# Designing a minibinder against a translation initiation inhibitor

A phenylalanine sits on a helix of our target, a translation initiation inhibitor from Actinomycetes, offering its ring to a binder. Around it lie other aromatic side chains, a histidine-bearing loop and patches of both charges.

The target sequence: MTIERVKPEGLAPAHGYAHATIATGTRLVHVGGQIANDIDGAIPSPGDHRAQAELALRNLVTALEAAGGQPSDLANITVYIVGLDPRTQEETFAGYGAAAAELKVRSTGFAVIGVAALGHPDALIELTATAVLD

The starting binder, 89 residues long: SKKDRRIEAKFMGLVMGLAFAGEMVEELGDPEMIAIQKIFREAKENGISYEKTKKQVLPLLRKVFPDASEEQVKDMFKRLARVMGVVDQ

Co-folded model of the target and the binder:
């Protein structure tokens, strides 16, 4: 399994993500939406974008590992943010980046999307992803 | 203004790049961004003061954002320090 990160000359430089990834392998993993809940389904950090981004990425990696993957297999991630503005985006990036550094999540295809609400009333962050395995 | 919106958009890209680089800092590709990330990382790891970090980072921010005012550059540093975990005593 390999992931190639494409750097198109016709687009603005991407920093911290890839404009496109080419993942080569035999199995496609769809990681379902992950929020910052604990084992009991509660969100321990209501109102906290940084803490929720951190835990949501940890939960994403947990789900991926249960499917037999590892963080380096991640090709694309989408971030959904309740209450998106410059401050909450900065907090989200701080929490995401801290977890990514610890878990060794590399740059992926990436999108940041503001939404009115998520499925859990306390959720501020939801992550979806794709990975490719051999 | 349109200039201010371009500065803010470019700054958010810098925030993403610095926050996400981790140990893969060389993938940033931009020498000023690489330098800024390394400065913040050293400051957090080695307990370097907020003021010393600011003195090292501000000149690089001025280079990346030549059209930004001094007030904008100082605000950028404050926001980056918060994101990167370098606290004002």
């Amino acid at each position: 399994m390999t992931i190639e990160r494409v750097k198109p000359e016709g687009l603005a430089p991407a920093h911290g993500y890839a404009h496109a990834t080419i993942a080569t392998g035999t199995r496609l993993v769809h990681v379902g939406g992950q929020i910052a809940n604990d084992i009991d389904g509660a969100i321990p950090s209501p109102g906290d974008h940084r803490a929720q981004a951190e835990l949501a990425l940890r939960n994403l990696v947990t789900a991926l590992e249960a499917a037999g993957g590892q963080p380096s297999d991640l090709a694309n991630i989408t971030v959904y943010i309740v209450g998106l503005d410059p401050r909450t985006q900065e907090e989200t990036f701080a929490g995401y980046g801290a977890a990514a550094a610890e878990l060794k999540v590399r740059s992926t295809g990436f999108a940041v999307i503001g939404v009115a609400a998520l499925g859990h009333p306390d959720a501020l962050i939801e992550l979806t992803a794709t990975a490719v395995l051999d | 203004s349109k200039k201010d919106r371009r500065i803010e958009a470019k700054f958010m890209g810098l925030v993403m790049g610095l926050a996400f680089a981790g140990e893969m800092v060389e993938e940033l590709g931009d020498p000023e961004m690489i330098a800024i990330q390394k400065i913040f990382r050293e400051a957090k790891e080695n307990g370097i003061s907020y003021e010393k970090t600011k003195k090292q980072v501000l000149p690089l921010l001025r280079k990346v954002f030549p059209d930004a005012s001094e007030e904008q550059v100082k605000d950028m540093f404050k926001r980056l320090a918060r994101v990167m975990g370098v606290v004002d005593q």

That phenylalanine is target F93, and the binder's first helix covers it with M12, M16, A19 and F20. The following binder loop offers glutamates to target K104 and R106, while helix 4 offers arginines to target E90 and E91.

Every structure and every shift in binding here is computed, not measured. Each mutant is compared with the parent sequence, meaning the best design so far.

1. Is G13T with R79Y harmful or helpful? Very harmful, the prediction says. In the parent sequence, G13 on helix 1 grazes target H15, and R79 on helix 4 forms a salt bridge with target E90. Tyrosine cannot supply that charge, but the mutant cannot be placed reliably on the target, so contacts offer no firm explanation.

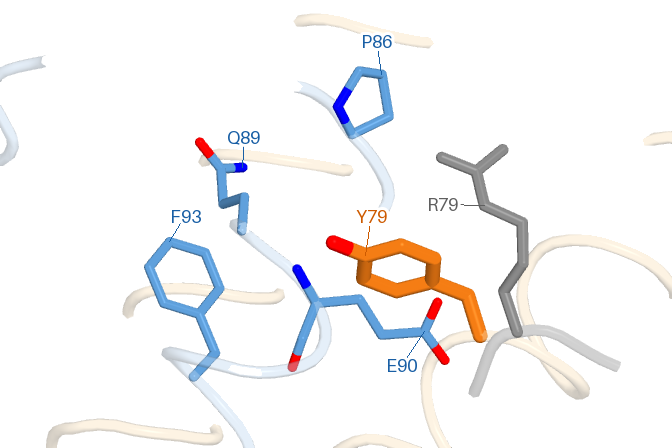
R79Y near target P86, Q89, E90 and F93, with the old side chain in gray, the new one in orange and target residues in blue. These views use one predicted model apiece and draw its polar contacts as dashes; the discussion ignores those that don't recur across predictions.

2. If we make G17E and E27M, do we lose predicted affinity? No, it stays about level. The new glutamate on helix 1 hydrogen bonds to target H15. Meanwhile, loop position 27 gives up its salt bridge to target R106, and binder L28 loses its backbone hydrogen bond to H15. Gain and loss may cancel, and the parent sequence stays.

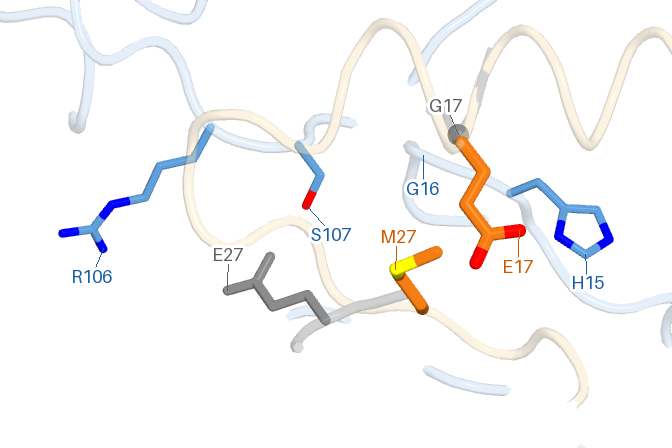
G17E and E27M with target H15, G16, R106 and S107.

3. Might the F11R and V15I mutant be expected to bind more poorly? Yes, much poorer binding is expected. Locally, both helix 1 changes look attractive: R11 pairs with target E90, and I15 rests against E90 and F93. However, binder F20 loses touch with target G16 and G97, and binder L28 loses its hydrogen bond, suggesting that the helix sits less well.

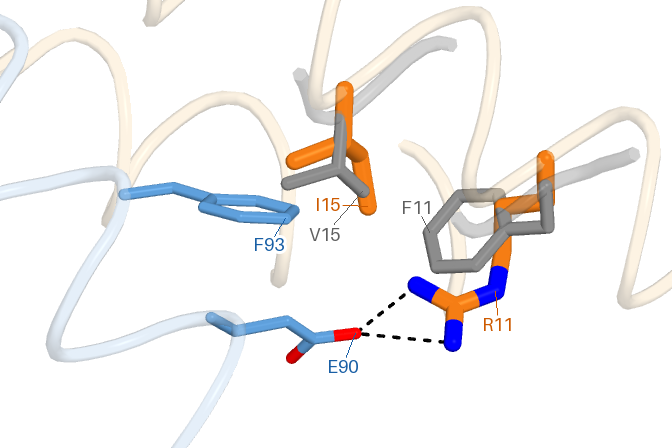
V15I and F11R beside target E90 and F93.

4. Does F20Y with L28S hurt or help? It is predicted to hurt. Binder F20 nestles among target G16, F93, Y96, G97 and F110. Tyrosine adds a hydrogen bond to Y96 but leaves F93 and G97, perhaps because accommodating the hydroxyl moves the ring. In the binder's loop, S28 lacks the backbone bond to target H15, and E27 loses its salt bridge.

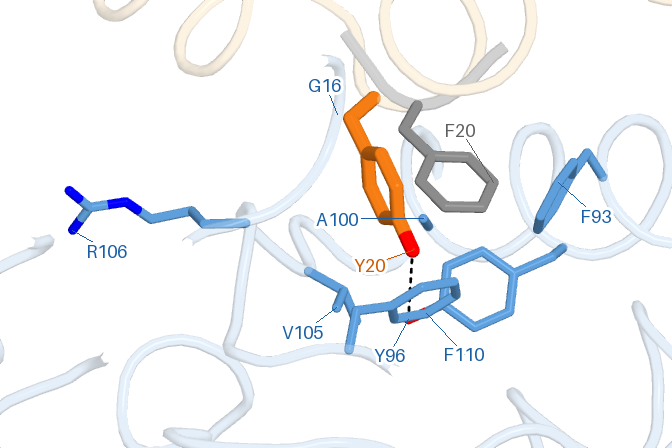
F20Y among target G16, F93, Y96, R106 and F110.

5. If we make G17H and F20E, does modelled affinity fall? Yes, steeply. The new histidine leans on target H15, but glutamate at 20 abandons the aromatic pocket for target S107. A charged group is costly to bury among rings, which is a plausible cause, though the changes are not tested separately.

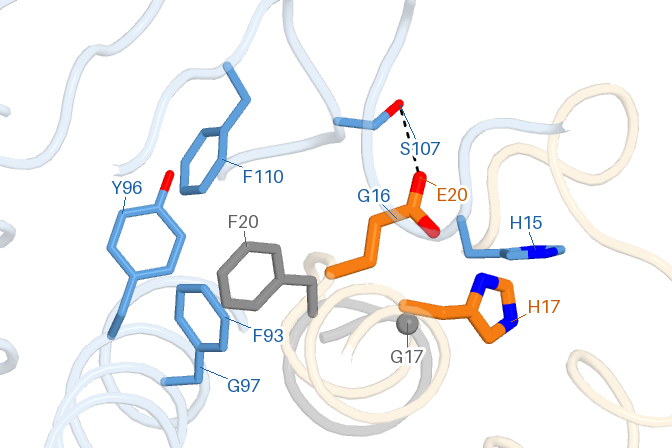
F20E and G17H with target H15, F93, Y96, S107 and F110.

6. Should we expect weaker binding from E23Q with R82M? Yes, it should be weaker. Binder E23, in the loop, loses its salt bridge to target K104. On helix 4, methionine gives up both the salt bridge to target E91 and a backbone hydrogen bond to target R50. Neutral side chains seem a poor trade at these charged edges.

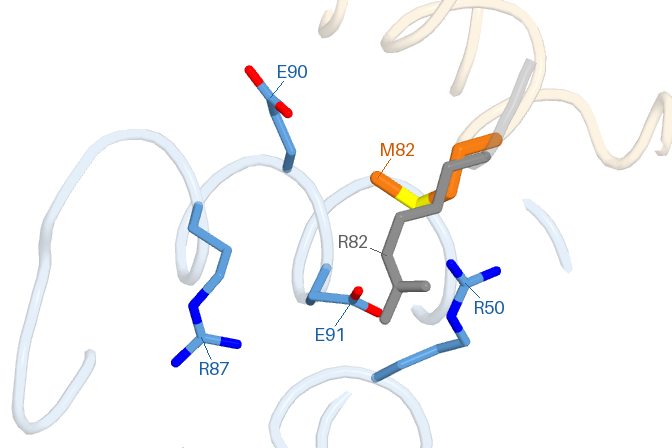
R82M near target R50, R87, E90 and E91.

7. Is F20K with M33L harmful or helpful? Harmful, by the computed result. On helix 2, leucine keeps methionine's contact with target H15. Lysine at 20 lies against target Y96 and hydrogen bonds to the backbone of target G16, but no longer reaches F93, G97 or F110. A thin chain probably fills this space less well than a ring.

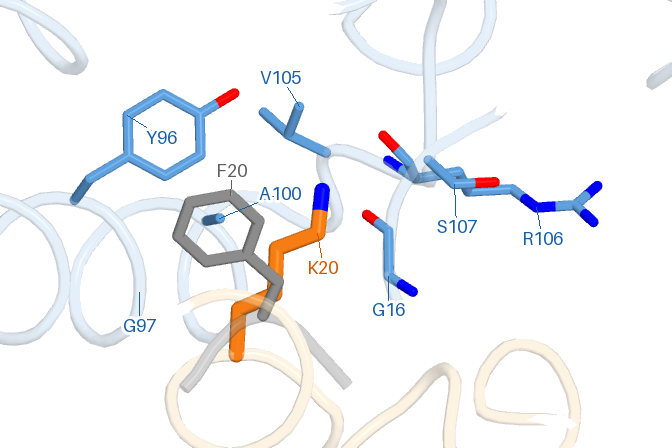
F20K with target G16, Y96, G97 and R106.

8. If we make F20M and R79H, do we lose predicted affinity? Yes, a great deal. The changes remove the ring from the target's aromatic pocket and the arginine from beside target E90. Either could matter, but the modelled complex is too uncertain to show what the replacements do.

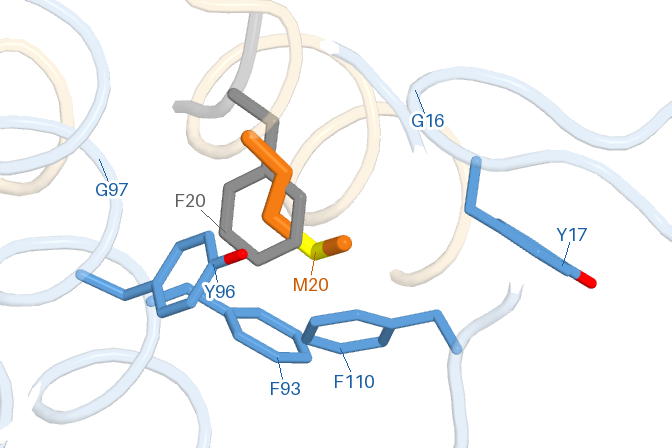
F20M among target Y17, F93, Y96 and F110.

9. Might M16K with A19S be expected to weaken binding? Yes, poorer binding is expected. Lysine retains methionine's contacts with target Y17, F93 and F110, and serine still meets F93, although binder F20 slips off target G97. The contacts explain little. Possibly both helix 1 changes bury polar groups without giving them partners.

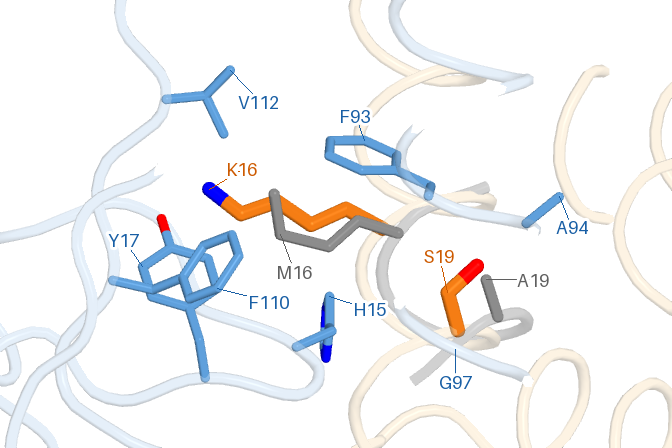
M16K and A19S with target Y17, F93, G97 and F110.

10. Is M16R with M24F harmful or helpful? Helpful, the prediction says. Arginine keeps the contacts with target Y17, F93 and F110 and, unlike lysine, adds a hydrogen bond to the backbone of target H15. In the loop, F24 lies along target K104 as well as R106, whose long side chains can support a ring. Binder L28 loses its hydrogen bond. Either change could drive the gain, and both enter the parent sequence.

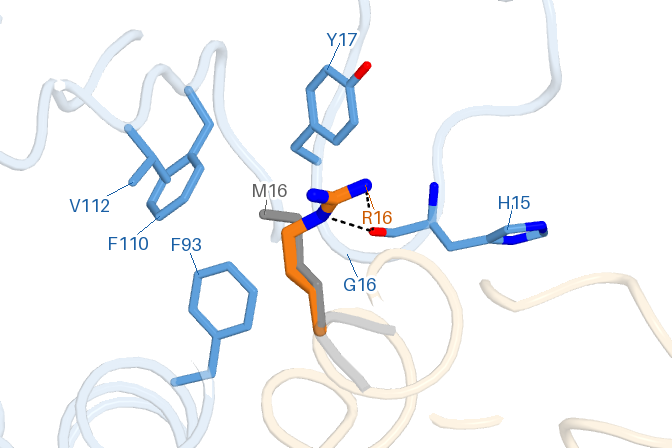
M16R beside target H15, Y17, F93 and F110.

11. If we now make G13Q and R79D, does computed affinity drop? Yes, sharply. Glutamine at 13 only brushes target H15, as glycine does. Aspartate at 79 puts a negative charge beside target E90, likely turning attraction into repulsion. Binder R16 also loses its hydrogen bond to the target backbone.

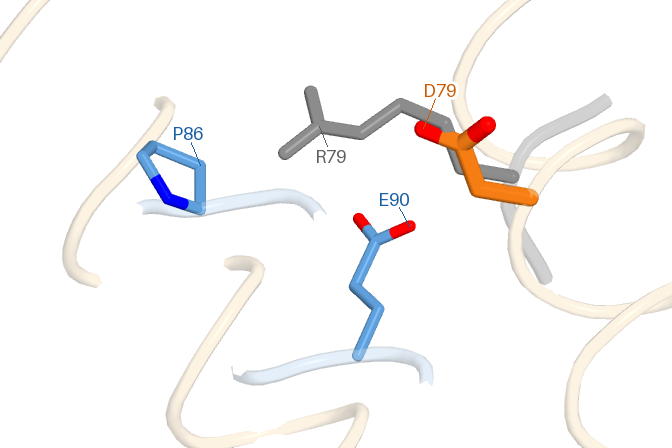
R79D near target P86 and E90.

12. Might the F24L and R82Q mutant bind more poorly? Yes, far poorer binding is expected. Leucine finds no lasting contact where F24 meets target K104 and R106. In the current parent sequence, R82 forms salt bridges with target E90 and E91, whereas glutamine keeps only the backbone bond to target R50. Lost surface and lost charge may both contribute.

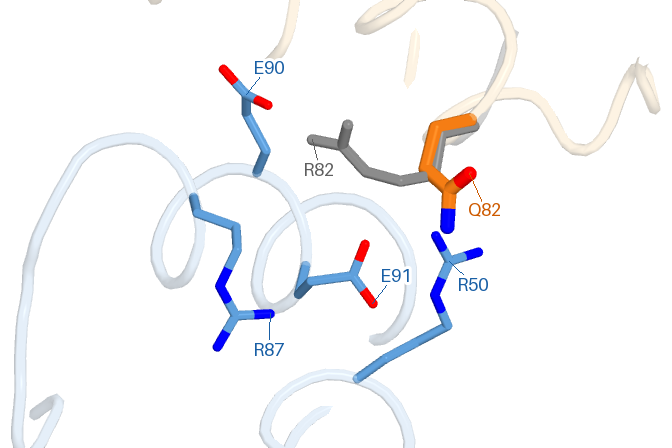
R82Q with target R50, R87, E90 and E91.

13. Does R16T with E23D hurt or help? It is predicted to hurt badly. Aspartate at 23 preserves the salt bridge to target K104, so suspicion falls on position 16. Threonine still touches target F93, but appears too short to reach Y17, F110 or the H15 backbone. Binder M12 also loses contact with target P86 and F93.

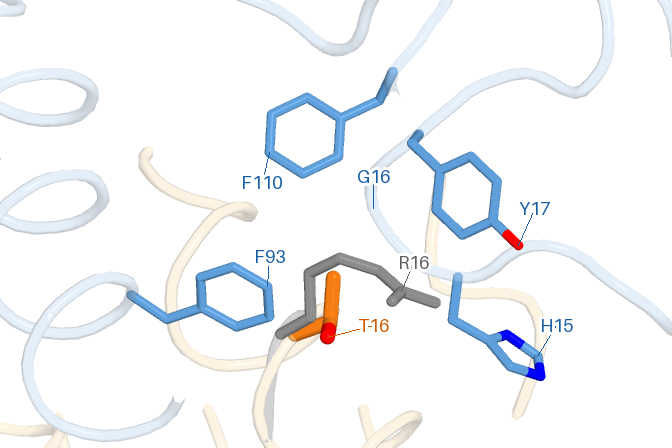
R16T with target H15, Y17, F93 and F110.

14. If we make F20M and R82E, do we lose predicted affinity? Yes, it falls a long way. Binder E82 pairs with target R50 but sits near the like charge of target E91. Methionine at 20 keeps target F110 and finds Y17 and the S107 backbone, leaving F93 and Y96. The whole binder shifts, and its R16 parts from target H15 and Y17. The new contacts apparently cannot repay those losses.

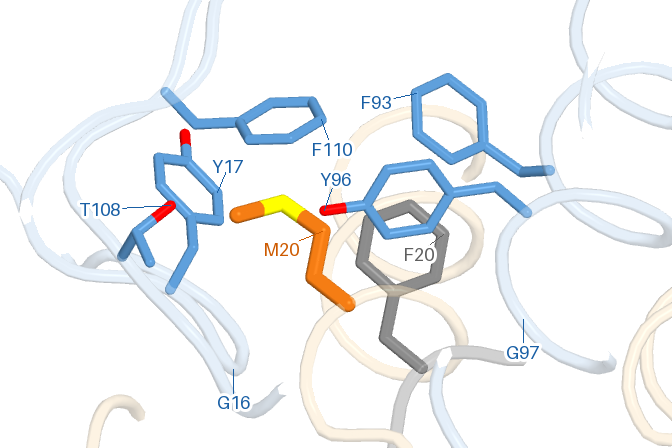
F20M near target Y17, F93, Y96, T108 and F110.

15. Should R16F with R82Q be expected to weaken binding? Yes, it should be much weaker. Phenylalanine meets target Y17, F93 and F110, as arginine does, but its ring cannot hydrogen bond to the H15 backbone. Glutamine again forfeits the salt bridges at 82. Since R82Q also accompanies the large loss in mutant 12, the ring's own effect is unclear.

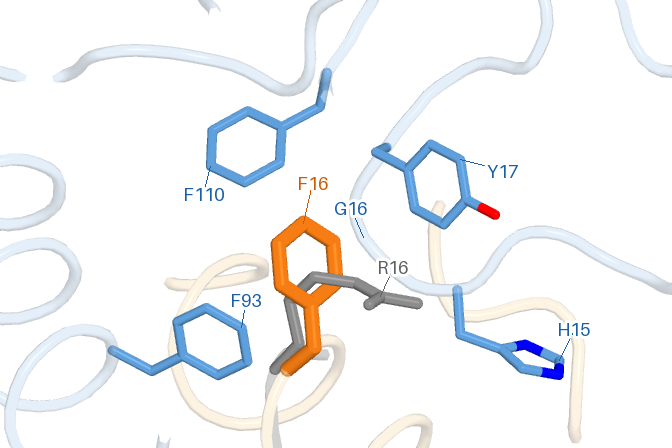
R16F among target H15, Y17, F93 and F110.

16. Is M33T with R82D harmful or helpful? Very harmful, as modelled. Threonine adds a hydrogen bond to target H15, while aspartate pairs with target R50 and sits close to E91. As in mutant 14, the binder shifts and its R16 leaves target H15 and Y17. The repeat suggests that an acid at 82 draws the binder out of position.

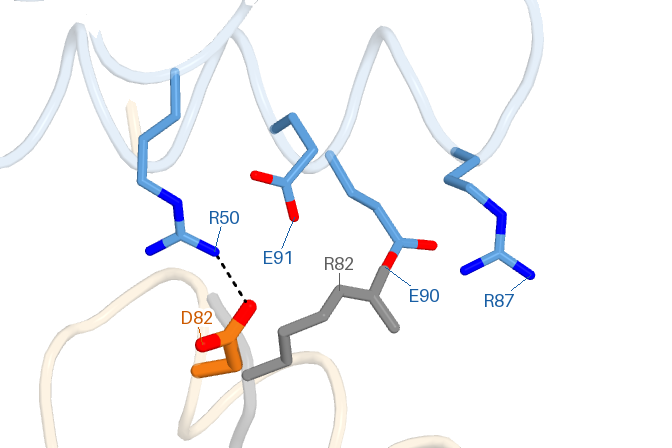
R82D beside target R50, R87, E90 and E91.

17. If we make G13D and G29E, do we lose predicted affinity? No, we gain it. Aspartate on helix 1 turns a glancing contact with target H15 into close packing and a hydrogen bond. Loop position 29, previously without a steady partner, forms a salt bridge with target K7, and binder L28 settles against H15. Both acids seem to add partners without displacing any. They share the credit and join the parent sequence.

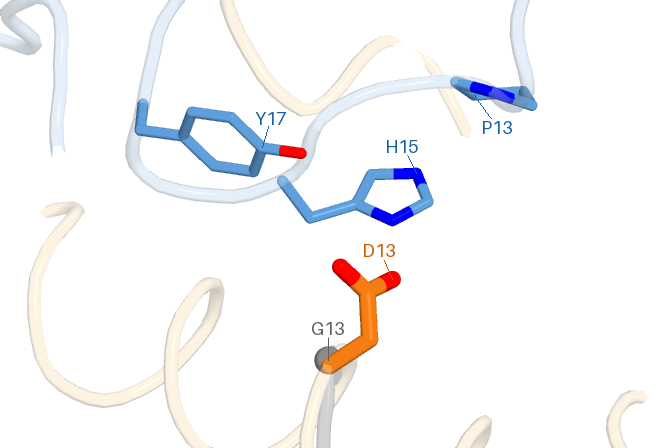
G13D with target P13, H15 and Y17.

18. Might the R16V and F20H mutant be expected to bind more poorly? Yes, much poorer binding is expected. Valine keeps target F93 and F110 but loses Y17 and the H15 backbone. Histidine at 20 hydrogen bonds to target Y96 and T108, yet leaves F93 and G97, while binder D13 switches from target H15 to Y17. Extra polar bonds seem not to replace the original fit.

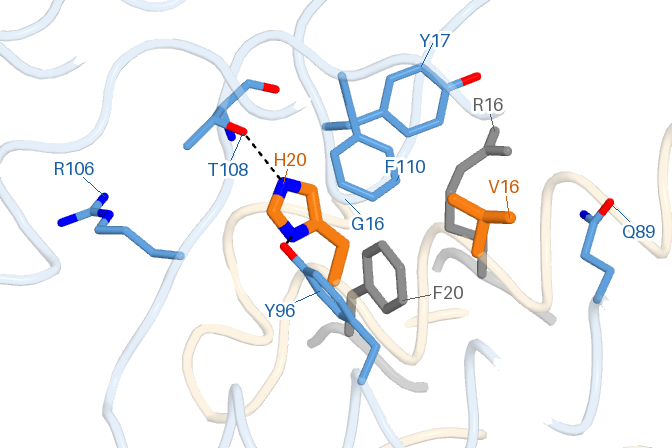
F20H and R16V with target G16, Y17, Y96, T108 and F110.

The best design overall is mutant 17, carrying G13D, M16R, M24F and G29E. It is predicted to bind far better than the start, and its interface is modelled with confidence.

The final sequence: SKKDRRIEAKFMDLVRGLAFAGEFVEELEDPEMIAIQKIFREAKENGISYEKTKKQVLPLLRKVFPDASEEQVKDMFKRLARVMGVVDQ

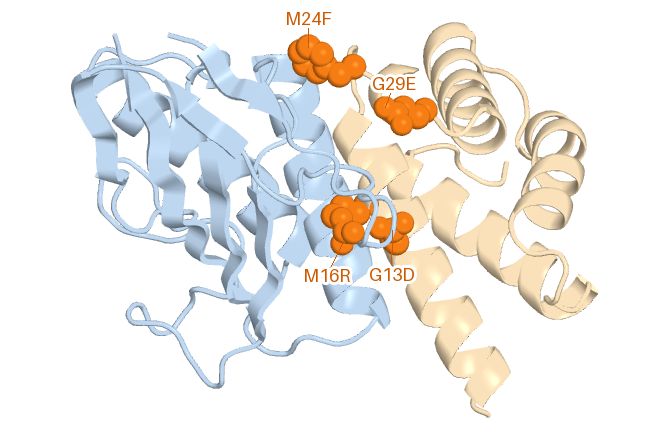
The final complex, with the target in pale blue, the binder in pale orange and side chains that differ from the start as orange spheres.

So what does this target want? At the center, the predictions favor a helix that covers target F93 with M12, R16, A19 and F20. Position 20 appears to need phenylalanine: every mutant replacing it fares worse, though each carries a second change. Position 16 seems best served by a long side chain that spans the target's rings and donates a hydrogen bond to the H15 backbone.

Around that center, the predictions favor matched charges. Binder R79 and R82 face the target's E90 and E91 patch, while binder E23, E27 and E29 meet target K104, R106 and K7, respectively. A ring at binder position 24 suits target K104 and R106, and binder D13, L28 and M33 gather around target H15.

The predictions argue against neutral or acidic replacements for the helix 4 arginines, short side chains at 16 and polar groups at 20. They also counsel caution about any new hydrogen bond or salt bridge that comes at the cost of the fit around target F93.